# Shaping a nanobody against a Sphingopyxis surface-adhesin E family protein

A valine in a loop of this surface-adhesin E family protein, from an unclassified Sphingopyxis, lay among phenylalanine rings of the starting nanobody.

Target sequence: MNIIGALSASILLAAAGTASEGWRFVDTGSSNDGIVSAYYVDSYSVVRNGDTVRFRTTTIFNRTTADRDWDRSITTREGSCAAKASAILTNDYYNHGKLLEHNTDPGEVRTHSEGSMMHGAMSMVCGDEAYAGPVVADPVASANAEFAKLGG

Starting nanobody: EVQLVESGGGLVQPGGSLRLSCAASGRTSSVFFMGWYRQAPGKGRELVAGITAVFGSTGYADSVKGRFTISRDNAKNTLYLQMNSLRPEDTAVYYCAFFVVRPSPGGAEAVEYWGQGTLVTVSS

The predicted pose of the binder on its target:
Amino acid sequence: MNIIGALSASILLAAAGTASEGWRFVDTGSSNDGIVSAYYVDSYSVVRNGDTVRFRTTTIFNRTTADRDWDRSITTREGSCAAKASAILTNDYYNHGKLLEHNTDPGEVRTHSEGSMMHGAMSMVCGDEAYAGPVVADPVASANAEFAKLGG
Amino acid sequence: EVQLVESGGGLVQPGGSLRLSCAASGRTSSVFFMGWYRQAPGKGRELVAGITAVFGSTGYADSVKGRFTISRDNAKNTLYLQMNSLRPEDTAVYYCAFFVVRPSPGGAEAVEYWGQGTLVTVSS
């Protein structure tokens, strides 16, 4: 009954995602070694069917490390709005804007704890909370501005 | 709750095929993710193939892409793994898992249910 509608909505929004992006700031993270990160959700990527949501996030770091050769990931997720749980579907890894890897291995399902960045991101994409700010045109530039505030 | 029973494992020659089935019973209306996992001797459990319940998106580990196909039959409440072009390194115990949303004191939670596993042996 609703299978055709759900498939059509997913397909149409996925195709539209290549035309424009709606990155909105979520939060920053930092560690004692000077690594700082900024997290965004793509508000234009959101597709919802009942309790299920599909959306993209991006995580941007101030620099690479010995154990991580990329400074940005773009992640596609699908999950439950009520449970605030999601599975990663794909990861694209970048360094200085160059795509290093497109990974389609299925990721582990995780339930996101209250207070975590991902719980907040899902609250926004699920409509439980307002987005923290407007769509930013350049999330890398936005992230660098956030890093400057944190001394990173 | 949810009960999962795998079947279809067995001994098969390299290059052969098997179809695994995972019959689900109980309260499955709130499932959001289903997967096939495997654990080879001396190794950890790995996710082999997954399918999302609503949008039907599938993903596969690199080691099985092009050879394995995950699918489901909603009428029979059954998850399948079609395994073609089997190799000795595919030898493992295969498990299905359903991730289900259920109510909890804090609102809702994702709960995982597992079958007992079915052994697949690929040997000449």

Nothing was tested at the bench: all structures and effects on binding were computed. Residues are numbered sequentially along each chain, not by an antibody scheme.

That valine, target V109, touched binder F32 and F33 in CDR1 and F99 in CDR3 (the CDRs are the nanobody's binding loops). In CDR2, F55 lay across the target's strands, while T52 and S57 hydrogen-bonded to target E78 and R54, respectively. Each round made substitutions in the best binder so far, the incumbent.

## Round 1

Against the incumbent, the variant with F32->R and F99->L lost heavily on predicted affinity. Both rings had touched target V109, with F32 also against target G79, and the variant could not be placed reliably. A charge on this nonpolar patch or the loss of aromatic surface could have been responsible.

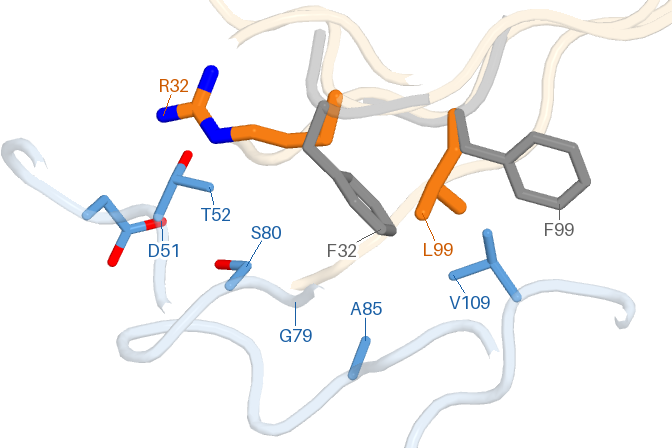
F32->R and F99->L near target G79, A85 and V109, with old side chains gray, new ones orange and target residues blue. These views use one predicted model apiece and draw its polar contacts as dashes; the description keeps to bonds found in a majority of the models.

## Round 2

F32->W with F55->L made the modelled interaction much weaker than the incumbent's. F55 had covered target V47, R48, N49, T52, R54 and E78. No dependable pose emerged; leucine may have covered too little, or tryptophan may have crowded target G79.

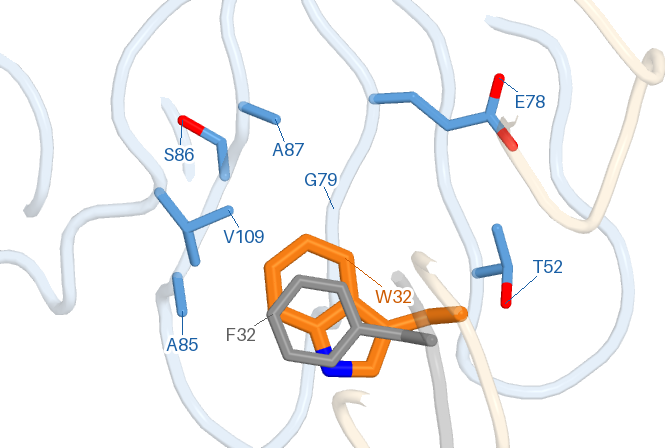
F32->W beside target E78, G79, A85 and V109.

## Round 3

The short version for T52->D with S57->G: much worse predicted binding. Both hydroxyls that had bonded to target E78 and R54 were gone, and the binder's placement became uncertain. Aspartate could have repelled E78, and glycine could have loosened CDR2.

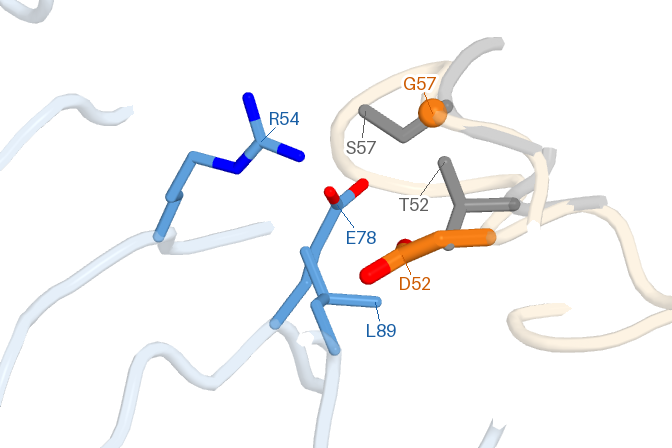
T52->D and S57->G, laid onto the earlier pose, with target R54, E78 and L89.

## Round 4

F55->Y and S57->K in CDR2 sent predicted binding far below the incumbent's. Both original residues had touched target R54, so lysine may have set one positive charge against another. With no trustworthy pose, tyrosine's part remained unclear.

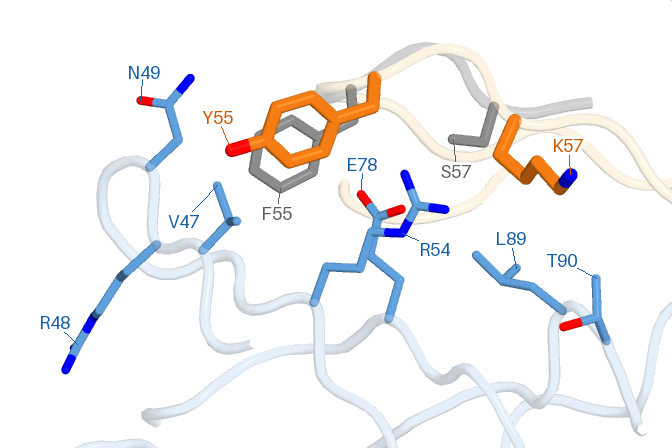
F55->Y and S57->K near target V47, R54, E78 and L89.

## Round 5

The variant with F33->L and F55->P lost to the incumbent by a wide margin on computed affinity. F33 had rested on target A87 and V109, and F55 on the strands. No clear arrangement replaced these contacts. Besides removing an aromatic ring, proline may have distorted CDR2.

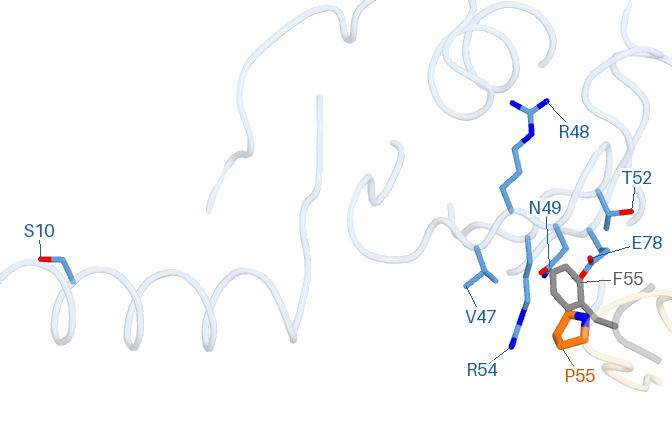
F55->P with target V47, N49, R54 and E78.

## Round 6

F33->T with F55->Y made the predicted interaction far weaker. The complex was too uncertain to read. Threonine offers less surface to target A87 and V109, and tyrosine adds a hydroxyl that is costly to bury unpaired, so either could have hurt.

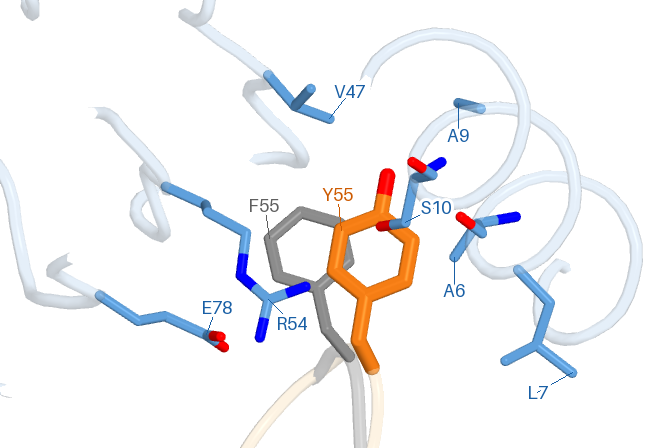
F55->Y, laid onto the earlier pose, near target V47, R54 and E78.

## Round 7

In short, F55->L with F99->M was expected to bind much worse. Flat rings against the target's strands and V109 gave way to aliphatic chains, and no convincing pose resulted. Both replacements were hydrophobic, which suggested that shape mattered as well.

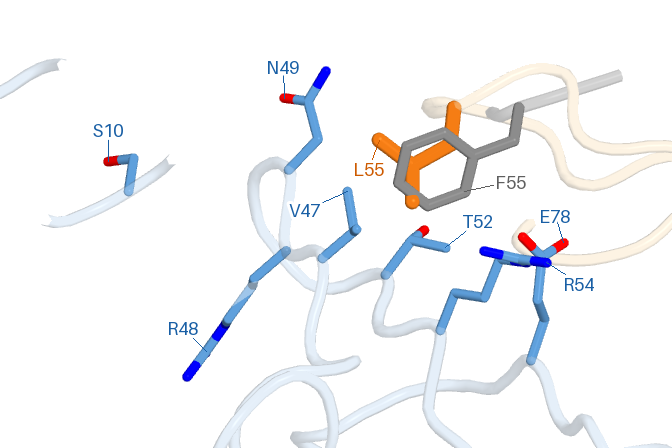
F55->L among target V47, N49, T52 and R54.

## Round 8

V54->T in CDR2 and F99->Y in CDR3 put predicted binding above the incumbent's. Threonine, shaped like valine, kept the packing against target N49 and T52 and added a hydrogen bond to the latter. Tyrosine stayed on target V109. Elsewhere, binder S57 reached target L89, and framework K65 formed a salt bridge with target D105.

Adding hydroxyls while preserving shape plausibly suited this partly polar surface, though neither substitution could be credited alone. Both were carried forward.

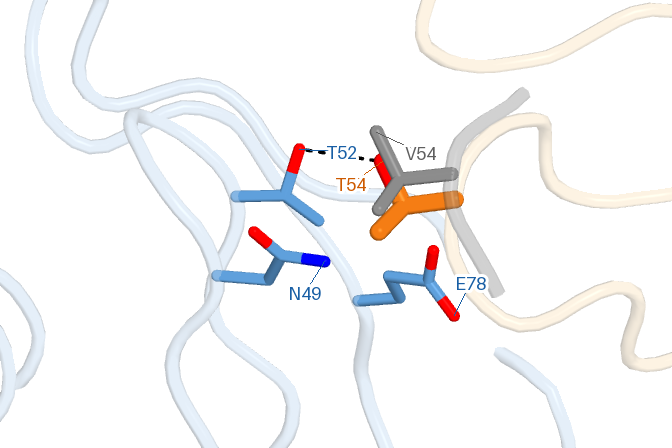
V54->T beside target N49, T52 and E78.

## Round 9

Against the new incumbent, the F33->R variant won on predicted affinity. This CDR1 arginine kept the ring's contacts with target A87 and V109 and hydrogen-bonded to the backbone of target G107. Framework L47 also gained contact with target E108. Arginine's carbon stem can pack while its tip donates hydrogen bonds, which probably suited this loop. R33 was kept.

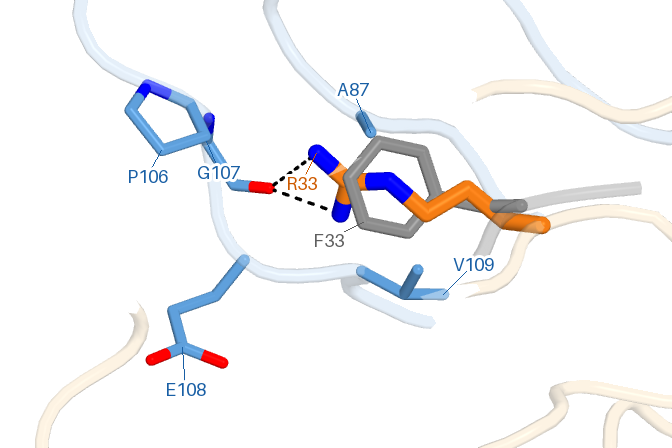
F33->R with target A87, G107, E108 and V109.

## Round 10

E109->T in CDR3 made the computed interaction much weaker than the incumbent's. The binder's glutamate had only grazed target A83, yet the variant had no reliable placement. The contacts did not explain this result.

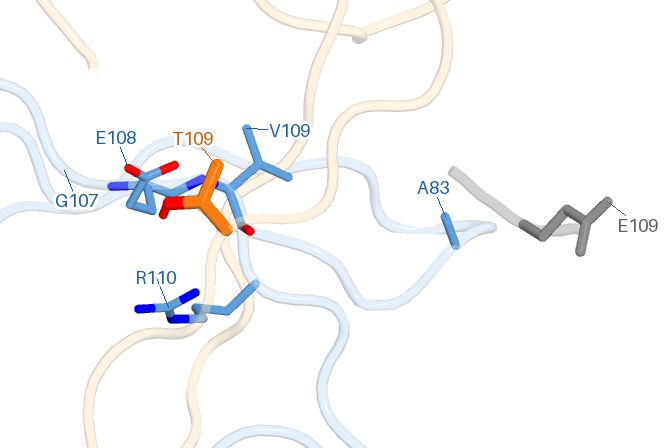
Binder E109->T, laid onto the earlier pose, near target A83, E108 and R110.

## Round 11

The short version for F32->L in CDR1 with E112->K in CDR3: better predicted binding. Leucine preserved the packing on target G79 and V109. Binder E112 had lacked a lasting contact, whereas K112 formed a salt bridge with target E108. That glutamate also gained a salt bridge from binder R33 and a hydrogen bond from Y99, although it lost touch with L47, and binder V101 lost its packing on target A83.

Reversing a charge near an acidic residue was a plausible cause, but leucine's share was not isolated. Both substitutions joined the incumbent.

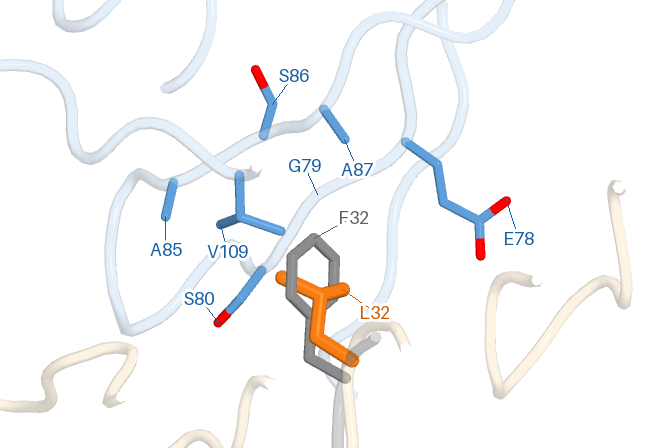
F32->L near target G79, A85, A87 and V109.

## Round 12

P103->T and A110->I in CDR3 left predicted binding about level with the incumbent's. Position 103 had no persistent target contact either way. Isoleucine settled against target A83, A85 and V109, which alanine had only brushed, but the added packing brought no evident net gain. Neither was kept.

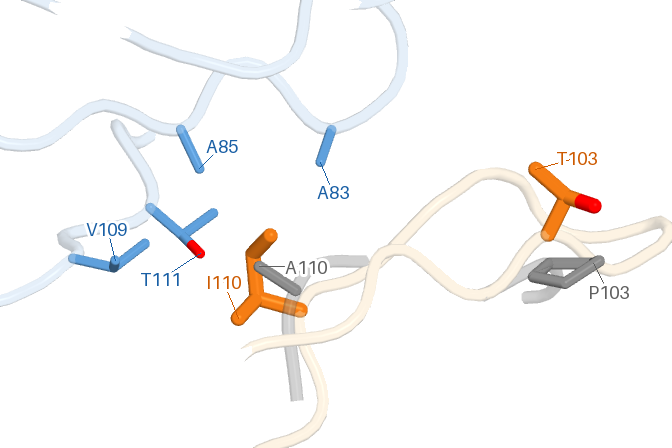
A110->I and P103->T with target A83, A85, V109 and T111.

## Round 13

Against the incumbent, the variant with T54->L and Y99->V lost badly on modelled affinity. Both positions kept their packing partners but gave up their hydrogen bonds, to target T52 and E108 respectively. The binder shifted, its R33 lost the salt bridge to target E108, and its F55 left target N49 and T52. Nonpolar contact alone was apparently not enough, though altered size may also have mattered.

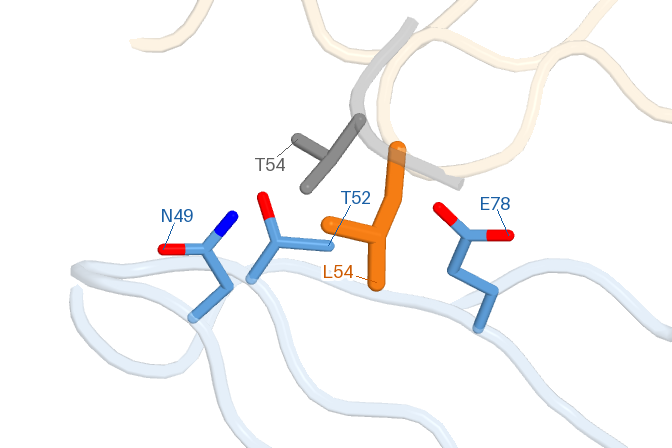
T54->L beside target N49, T52 and E78.

## Round 14

L32->F with T54->V made the predicted interaction far weaker than the incumbent's. The binder moved, with position 32 leaving target G79 and V109 and position 54 leaving target N49 and T52. Binder R33 lost its salt bridge, and S57 its contact with target L89. Both restored residues had made contacts in the starting design, so their fit seemingly depended on the surrounding sequence.

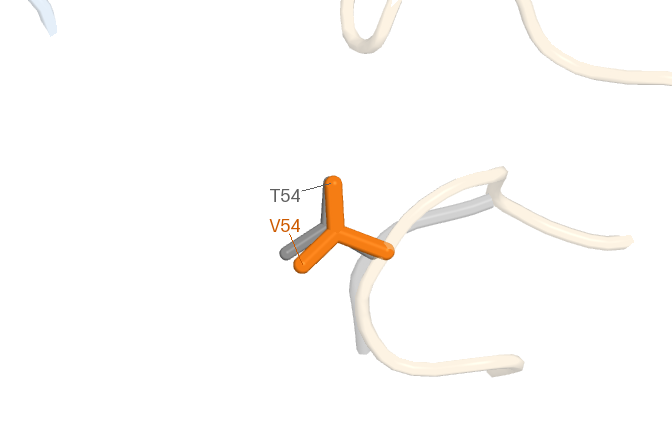
T54->V, with the old binder laid onto the new pose and no target residue close enough to draw.

## Round 15

In brief, L32->Q with F55->K was expected to bind much worse. No credible pose was found. Glutamine brought a polar group to the patch at target G79 and V109, and lysine replaced a ring beside target R54 with a like charge. Either could have disrupted the interface.

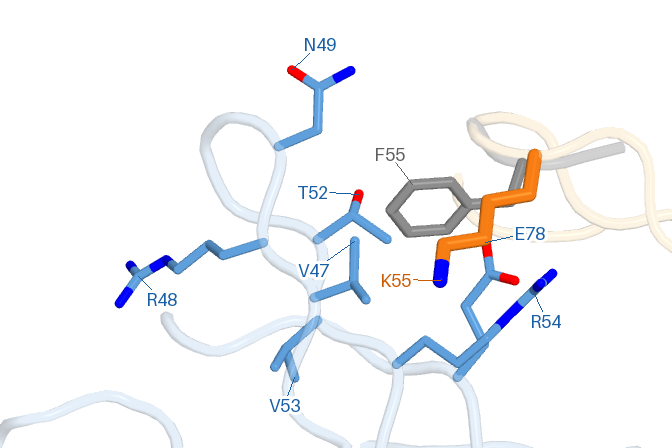
F55->K, laid onto the earlier pose, with target V47, R48, R54 and E78.

## Round 16

L32->T and T54->S took computed binding far below the incumbent's. The binder's position became doubtful. Serine retained a hydroxyl, but both side chains were smaller, perhaps leaving gaps against target V109 and N49.

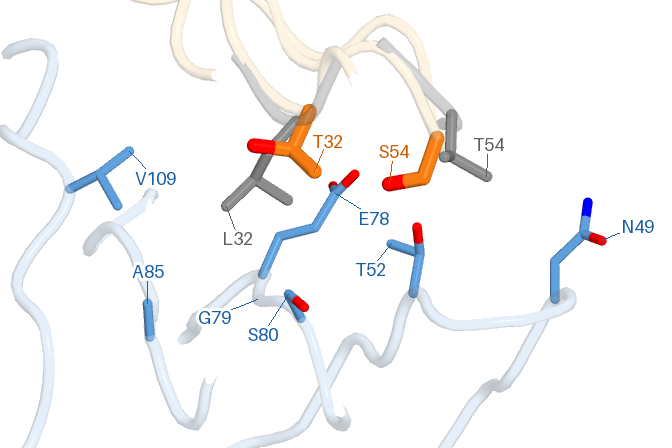
T54->S and L32->T, laid onto the earlier pose, near target N49, T52, G79 and V109.

## Round 17

The variant with L32->F and, in CDR3, V101->I lost heavily to the incumbent on predicted affinity. L32 had sat against target G79 and V109, while V101 had only skimmed target D51, S80 and A83. The added bulk may have caused crowding, but no reliable pose was available to show it.

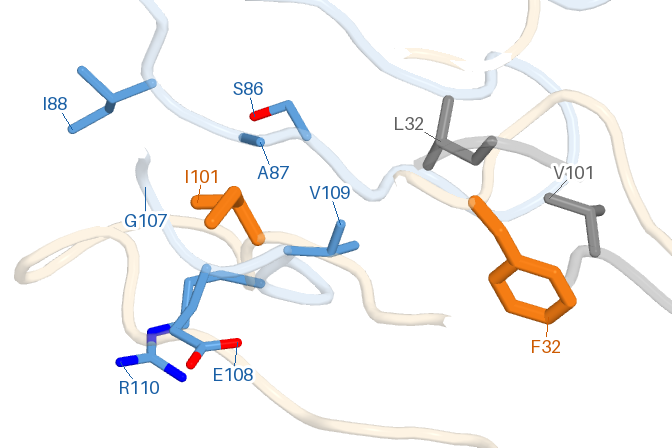
L32->F and V101->I, laid onto the earlier pose, near target A87, E108 and V109.

## The best design and what the target wants

The best design came from round 11 and was predicted to bind far better than the start, with a confidently modelled interface. It carried F32->L, F33->R, V54->T, F99->Y and E112->K.

Final nanobody: EVQLVESGGGLVQPGGSLRLSCAASGRTSSVLRMGWYRQAPGKGRELVAGITATFGSTGYADSVKGRFTISRDNAKNTLYLQMNSLRPEDTAVYYCAFYVVRPSPGGAEAVKYWGQGTLVTVSS

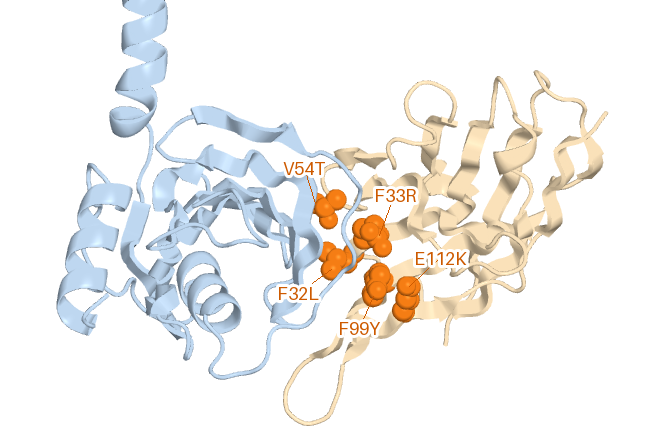
The final complex, with the target pale blue, the binder pale orange and the side chains changed from the start as orange spheres.

The predictions favored nonpolar packing on target V109, supplied by binder L32, R33 and Y99, alongside positive charges and hydrogen-bond donors around target E108. There, binder R33 and K112 made salt bridges, while Y99 and framework Y37 made hydrogen bonds. Only R33, which also reached the backbone of target G107, was shown to help on its own. Along the same loop, binder K65 paired with target T104 and D105.

On the target's strands, the predictions favored phenylalanine at binder position 55, flanked by small hydroxyl-bearing residues: T52 for target E78, T54 for target T52, and S57 for target R54.

They disfavored every variant that replaced F55, or that changed L32 or T54 once those were in place, although each carried a second substitution. Like charges beside target R54 or E78 also looked worth avoiding, and extra packing near target A83 offered no clear benefit. Finally, they favored keeping binder E109 over threonine, even though it scarcely touched the target.